The starting design was an 82-residue minibinder that laid its first helix across a thioredoxin domain-containing protein from Clostridium, with its second helix touching at one side.

Target sequence: MEEIKNINYIENTIRDNSMVLIYFSSNEKCNVCTTLKDKVNVIGEKYNIKVFNVNIDNFKEASGRYNIFTVPTTLFYIEGKEILREGRYTSLMEFEEKIKRYCDLYGDISK

Starting binder sequence: PSRRTRMVRHALRRIRSEMELLRSLIRRLQAMKRAGASGGIDAKIRAHQRALRGAQRDARVFARRLARSRAADARNGANPDN

Backbone model:
């Protein structure tokens, strides 16, 4: 999972990919972020969706720009629009189910 | 507007973007069905129509929450973070 440290790069990633996952995390404030990061990575690999990490510890501009009030938060973008948003819940299974639904509908855009 | 109002407004915008996408995908599936596609196309259409109805319900809930949050902001005037 590649880390992004620049707002323009986040915007380019959203623009340049049909589907993308953006994982917002903190080393300082988030004990579960490593475990959930691995799960989000597995989802990205399973559905061939690029996954990027944004650490907010020294990047408050990103948390403000994307309305990140808690971490971890995962955003799912399709065609430049935020379609899904999931926090630290045990509902990651429901999140994956919705991602699968969209992937099934679009097929494997990256293949 | 207050932080609560901004959060609810963002959530509503996200739900509406999801609804737009679902409508577009359902229209595409319906066109494929008219052109003779098979292989569970009806089940797929029904599944996504259910997802759209769910998103529509959520949008109504969040629209009501937004209206309430805006009314609270108006009562508090110069102190939007209350």
């Amino acid at each position: 999972m590649e880390e992004i440290k620049n707002i323009n790069y986040i915007e380019n990633t959203i623009r340049d990919n049909s589907m993308v996952l953006i994982y917002f995390s903190s080393n300082e404030k988030c004990n579960v972020c490593t475990t959930l990061k691995d799960k989000v990575n597995v989802i990205g690999e399973k559905y061939n969706i690029k996954v990027f990490n944004v650490n907010i510890d020294n990047f408050k501009e990103a948390s403000g720009r994307y309305n990140i009030f808690t971490v971890p938060t995962t955003l799912f973008y399709i065609e430049g629009k935020e379609i899904l948003r999931e926090g630290r819940y045990t509902s990651l299974m429901e999140f994956e189910e919705k991602i699968k639904r969209y992937c099934d509908l679009y097929g494997d855009i990256s293949k | 507007p207050s932080r609560r109002t901004r959060m609810v407004r963002h959530a509503l915008r996200r739900i509406r973007s999801e609804m737009e996408l679902l409508r577009s995908l359902i229209r595409r599936l319906q066109a494929m069905k008219r052109a003779g596609a098979s292989g569970g196309i009806d089940a797929k259409i029904r599944a996504h129509q259910r997802a759209l109805r769910g998103a529509q319900r959520d949008a109504r809930v969040f629209a009501r929450r937004l209206a309430r949050s805006r009314a609270a902001d108006a009562r508090n005037g110069a102190n939007p973070d209350n």

Near the beginning of helix 1, the binder's R3 and M7 rested against F69 in a target loop, and H10 hydrogen-bonded to the target's N67, E82 and R85. Binder residues R14, S17, E18 and L21 followed the target strand running from K81 to R85, with the last two also reaching Y102 on a target helix. Farther along, the binder's L25 and L29, together with H48 from helix 2, gathered around the target's L105. All structures and binding effects described here were computed, and none was measured.

With L25V introduced, the first design was predicted to bind far more loosely than the start. The binder's L25 had lain against L105 and Y106 on the target helix, and with valine there the complex could not be modelled reliably. Valine is shorter and less comfortable in a helix, so lost reach or poorer helix formation may have been responsible. The start remained the working design.

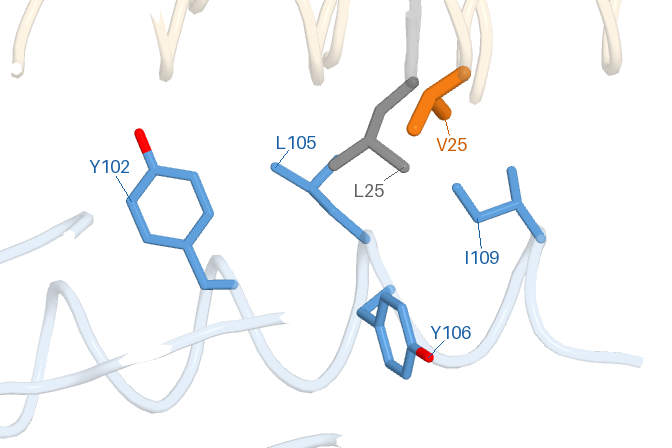
L25V beside target residues Y102, L105, Y106 and I109, with the old side chain in gray, the new one in orange and the target's residues in blue. Throughout, dashed lines are the polar contacts of just the one model drawn; the discussion ignores those that don't recur across predictions.

S17V greatly weakened predicted binding and was set aside. The binder's small serine had sat against K81 on the target strand, whereas the variant had no dependable placement. Perhaps the helix passed too close to the strand to accept a branched, nonpolar side chain.

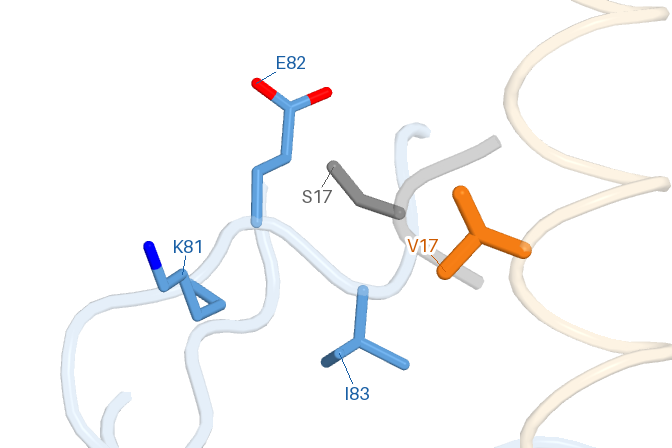
S17V with the target's K81, E82 and I83.

Between M7L+L21E and the working design, the predicted advantage lay heavily with the working design. The binder's M7 had touched the target's F69, and L21 had nestled among the target's I78, I83 and Y102. No trustworthy complex emerged for the variant. Burying a carboxylate in that hydrophobic patch seemed the likelier problem, although neither change was tested alone.

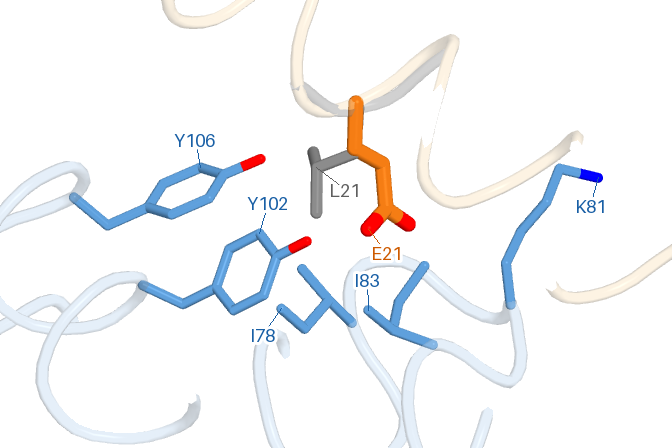
L21E, laid onto the earlier design's pose, among target residues I78, I83, Y102 and Y106.

Compared with the working design, the binder carrying R14Y showed a large loss of computed affinity. The arginine had stretched along the target's E82, I83 and L84 and hydrogen-bonded to the I83 backbone. The tyrosine variant could not be positioned with any certainty, possibly because a rigid ring cannot bend along the strand as arginine can. It was dropped.

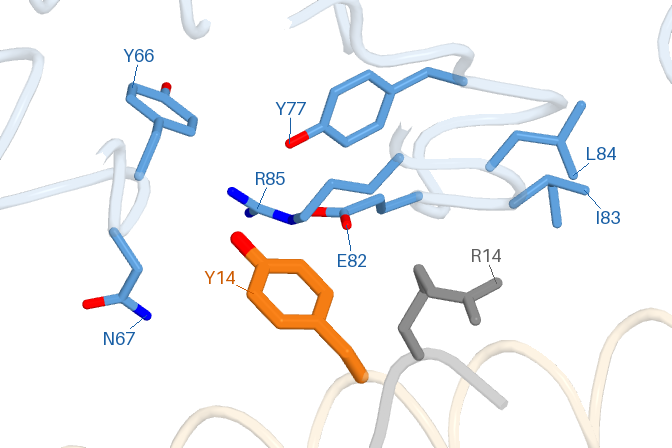
R14Y with nearby target residues, including N67, E82, I83, L84 and R85.

When R14V was introduced instead, the prediction was tighter binding. Valine gave up the backbone hydrogen bond but still touched the target's E82, I83 and L84, and the binder's R6 now met the target's F69. Taken with the tyrosine result, this suggested that a compact side chain let the helix settle better against the strand. R14V was carried into the working design.

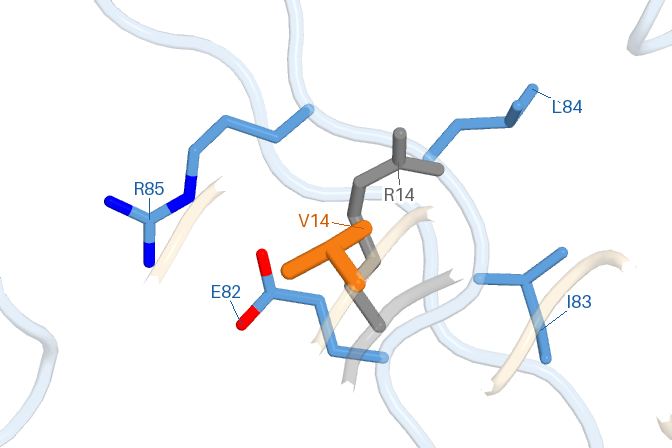
R14V against the target's E82, I83, L84 and R85.

A11R+M32Q weakened modelled binding and was not kept. The binder's A11 had lacked a steady partner, while R11 reached the target's R85. At binder position 32, methionine's contact with the target's I109 became a glutamine hydrogen bond to that residue's backbone. Salt bridges also appeared from binder E20 to target K81 and from binder R28 to target E79. These apparent gains did not explain the decline.

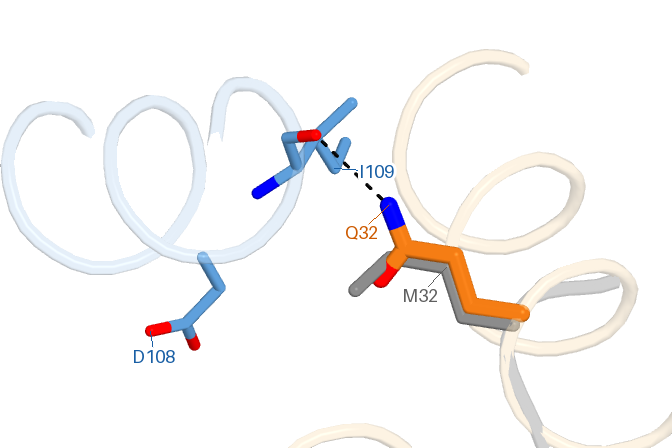
M32Q near the target's D108 and I109, with the old binder laid onto the new pose.

Setting H10W+L21Y against the working design gave the latter a wide predicted advantage. The binder's H10 had hydrogen-bonded to the target's N67, E82 and R85, and L21 had occupied the patch formed by the target's I78, I83 and Y102. The variant's binding mode was left unresolved. Tryptophan could hardly reproduce histidine's polar network, and tyrosine might have crowded the patch, but their effects could not be separated.

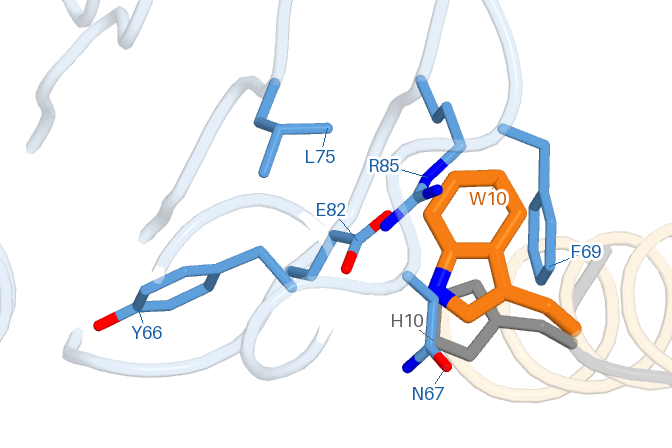
H10W, laid onto the earlier design's pose, with target residues including N67, F69, E82 and R85.

Relative to the working design, the binder with E18T+L21V suffered a steep fall in predicted affinity and was discarded. Its E18 had touched the target's I83 and hydrogen-bonded to Y102, both of which its L21 also contacted. The variant found no convincing seat on the target. Both replacements are shorter and branch at the beta carbon, so either could have cost reach or helix stability.

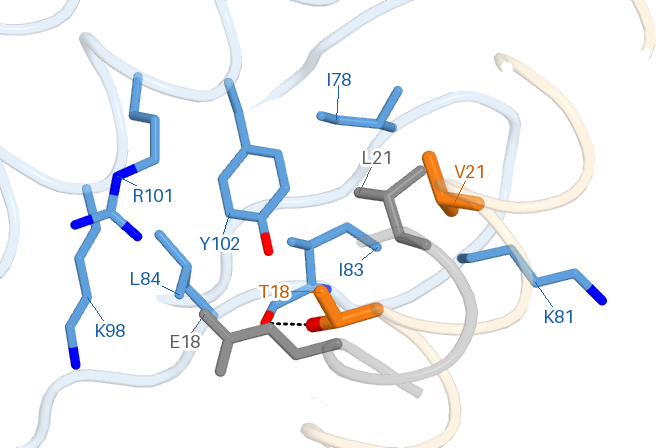
E18T+L21V with target residues including I78, I83, R101 and Y102.

Introducing H48V+F62T led to tighter computed binding. On binder helix 2, H48 had touched the target's R101 and L105, and valine kept only L105, a natural partner for an aliphatic group. Binder position 62 made no steady target contact before or after. Elsewhere, binder E20 and R28 formed salt bridges with target K81 and E79, respectively, and binder K44 hydrogen-bonded to the target's D104 backbone, while binder L29 left L105. Although position 48 lay at the interface, an indirect effect from position 62 could not be excluded. Both changes joined the working design.

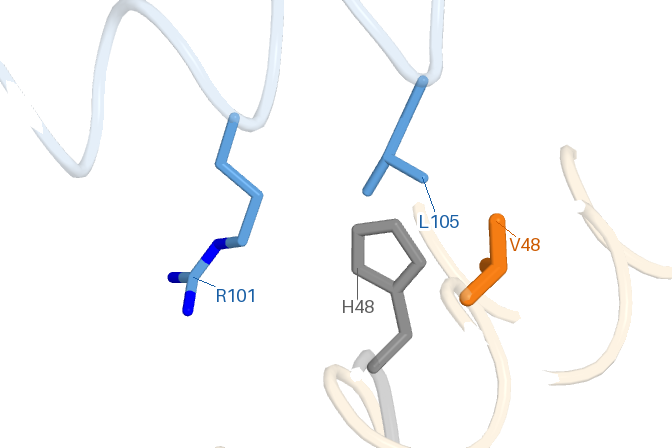
H48V beside the target's R101 and L105.

E18Q greatly improved predicted binding. Glutamate and glutamine both lay against the target's I83 and Y102, but the hydrogen bond moved from Y102 to the backbone of I83. The binder's H10 also came into closer contact with the target's E82. An amide can donate as well as accept hydrogen bonds, which suits the backbone of a strand, and it is probably cheaper than a charge to tuck beside hydrophobic groups. The working design now carried R14V+E18Q+H48V+F62T.

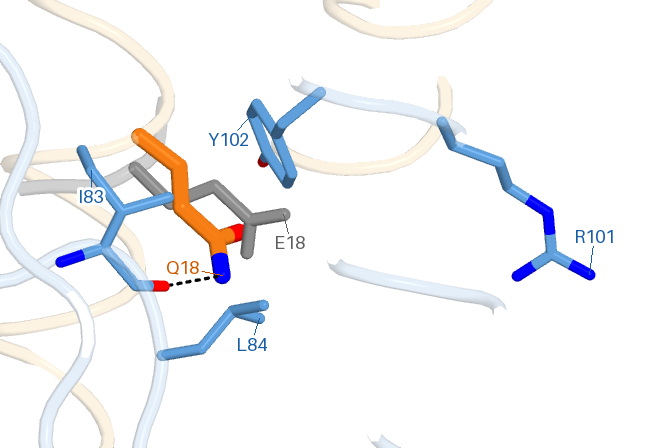
E18Q among target residues I83, L84, R101 and Y102.

K44R against the working design came out as a predicted tie. The binder's lysine had formed a salt bridge with the target's D108 and a hydrogen bond to the D104 backbone, and arginine retained just the salt bridge. That hydrogen bond therefore seemed dispensable, at least with the charge preserved. Lysine stayed.

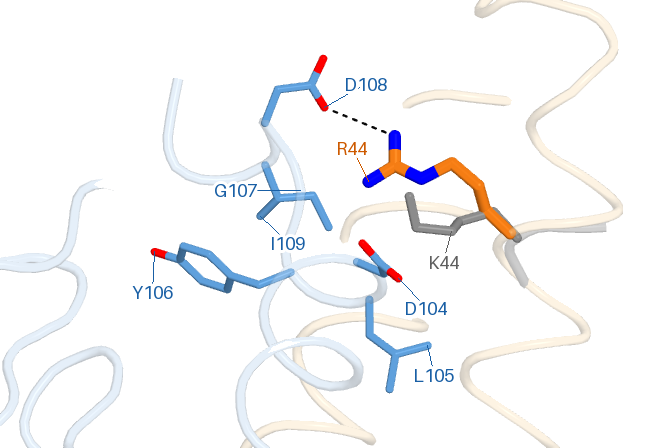
K44R alongside the target segment from D104 to I109.

In comparison with the working design, the binder carrying R28H showed a loss of modelled affinity. Histidine still touched the target's I109, but the salt bridge to E79 in a target loop was gone. Being shorter and mostly neutral, histidine was presumably a poor partner for that carboxylate, and the arginine was retained.

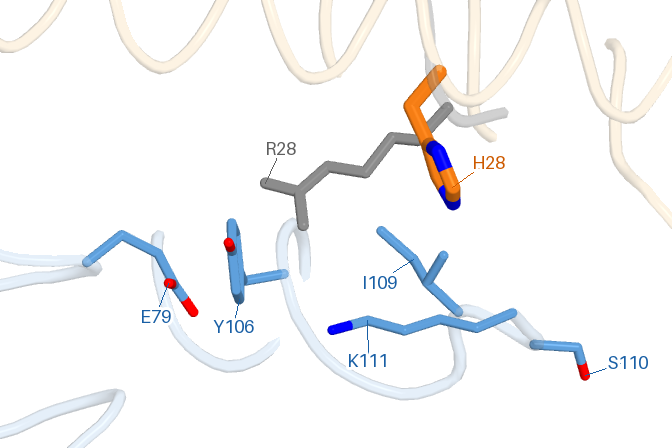
R28H with target residues including E79, Y106 and I109.

With R6I+V14K in place, binding was expected to be looser, and neither change was kept. The binder's R6 had leaned on the target's F69, while I6 had no lasting contact. At binder position 14, lysine touched the target's I83 and L84, where valine had touched E82 and I83. One turn away, the binder's H10 lost its hold on E82 and its hydrogen bond to R85. A long side chain at 14 may have disturbed that network, though the loss at F69 could also have contributed.

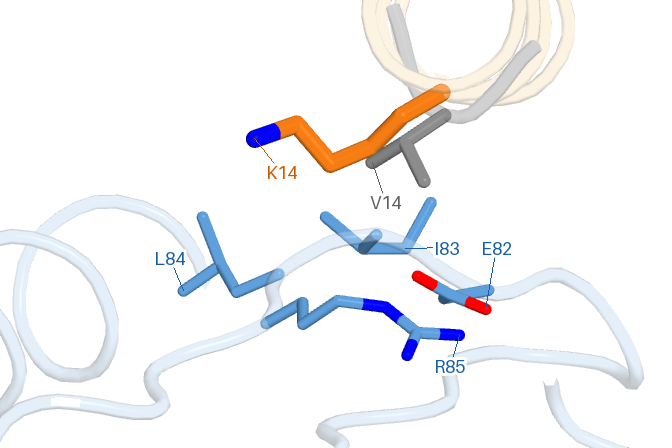
V14K next to the target's E82, I83, L84 and R85.

M7E+K44R had essentially no effect on predicted binding, so the working design stood. The binder's E7 lay against the target's F69 as methionine had, and R44 again kept the salt bridge to target D108 without the bond to D104. Since K44R alone had been neutral, position 7 appeared fairly tolerant, perhaps because glutamate's methylene groups could meet the ring while its charge stayed in water.

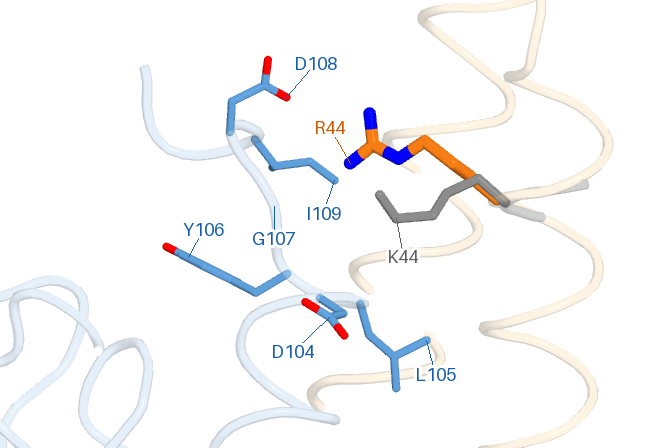
K44R with target residues including D104, L105 and D108.

M32A and the working design were about level in computed binding. In this background neither methionine nor alanine at binder position 32 engaged the target consistently, so trimming the side chain probably removed little of use. The change was not carried forward.

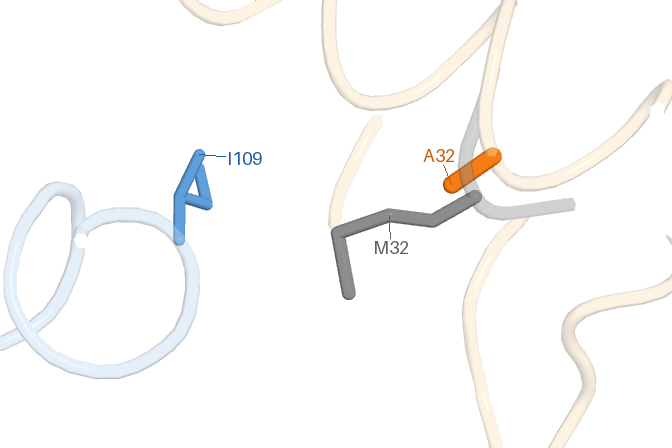
M32A and the target's I109.

Against the working design, the binder bearing V14I+L21G showed a large drop in predicted affinity. The binder shifted on the target. Its G21 only grazed the target's K81, E82 and I83, where leucine had fitted among I78, I83 and Y102, and its residue 14 moved from the target's E82 and I83 to N67 and R85. Binder H10 gained the target's F69 but lost its packing with N67 and its hydrogen bond to E82. Binder Q18 picked up E82, and binder R6 left F69. Replacing a hydrophobic anchor with flexible glycine plausibly let the helix slip, although the larger isoleucine may have shared the blame.

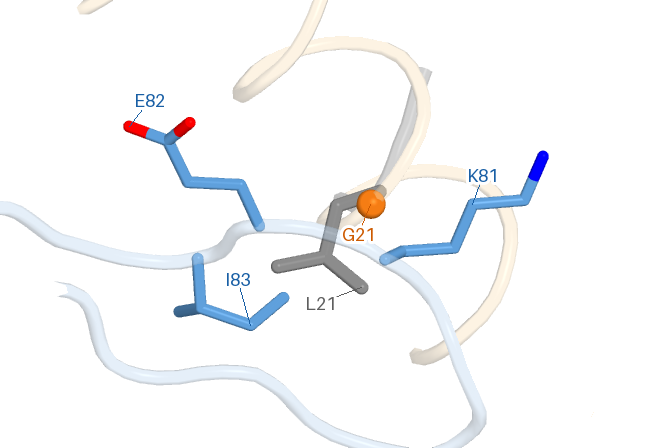
L21G near the target's K81, E82 and I83, with the old binder laid onto the new pose.

The best design overall was thus R14V+E18Q+H48V+F62T, which had a confidently modelled interface and was predicted to bind far better than the start.

Final binder sequence: PSRRTRMVRHALRVIRSQMELLRSLIRRLQAMKRAGASGGIDAKIRAVQRALRGAQRDARVTARRLARSRAADARNGANPDN

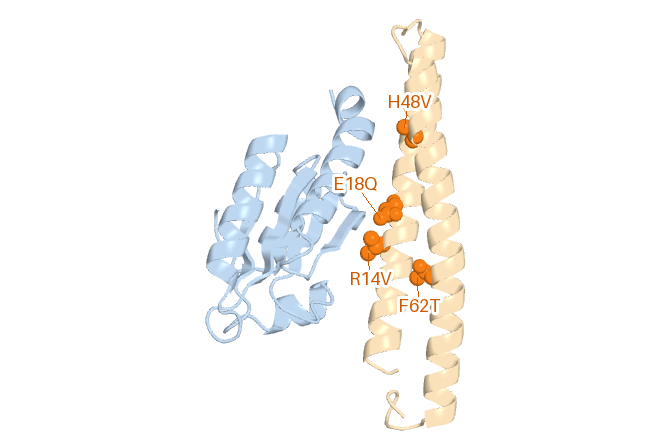
The whole final complex, with the target in pale blue, the binder in pale orange and the side chains that differ from the start as orange spheres.

For this target, the predictions favored a helix lying close along the K81 to R85 strand. The clearest preferences on the binder were a neutral amide at 18, able to bond to the target's I83 backbone, and a compact valine at 14. They also favored leucine at 25 against the target's L105, Y106 and I109, a small serine at 17 facing K81, and a long, positive side chain at 28 to reach E79. Evidence from paired changes, and so less direct, supported leucine at 21 in the target's I78, I83 and Y102 patch, histidine at 10 among N67, E82 and R85, and valine at 48 together with threonine at 62.

Binder positions 7, 32 and 44 allowed some latitude. What the predictions argued against was an aromatic ring at 14, valine at 17 or 25, histidine in place of the charge at 28, and every combination tried that gave up the leucine at 21.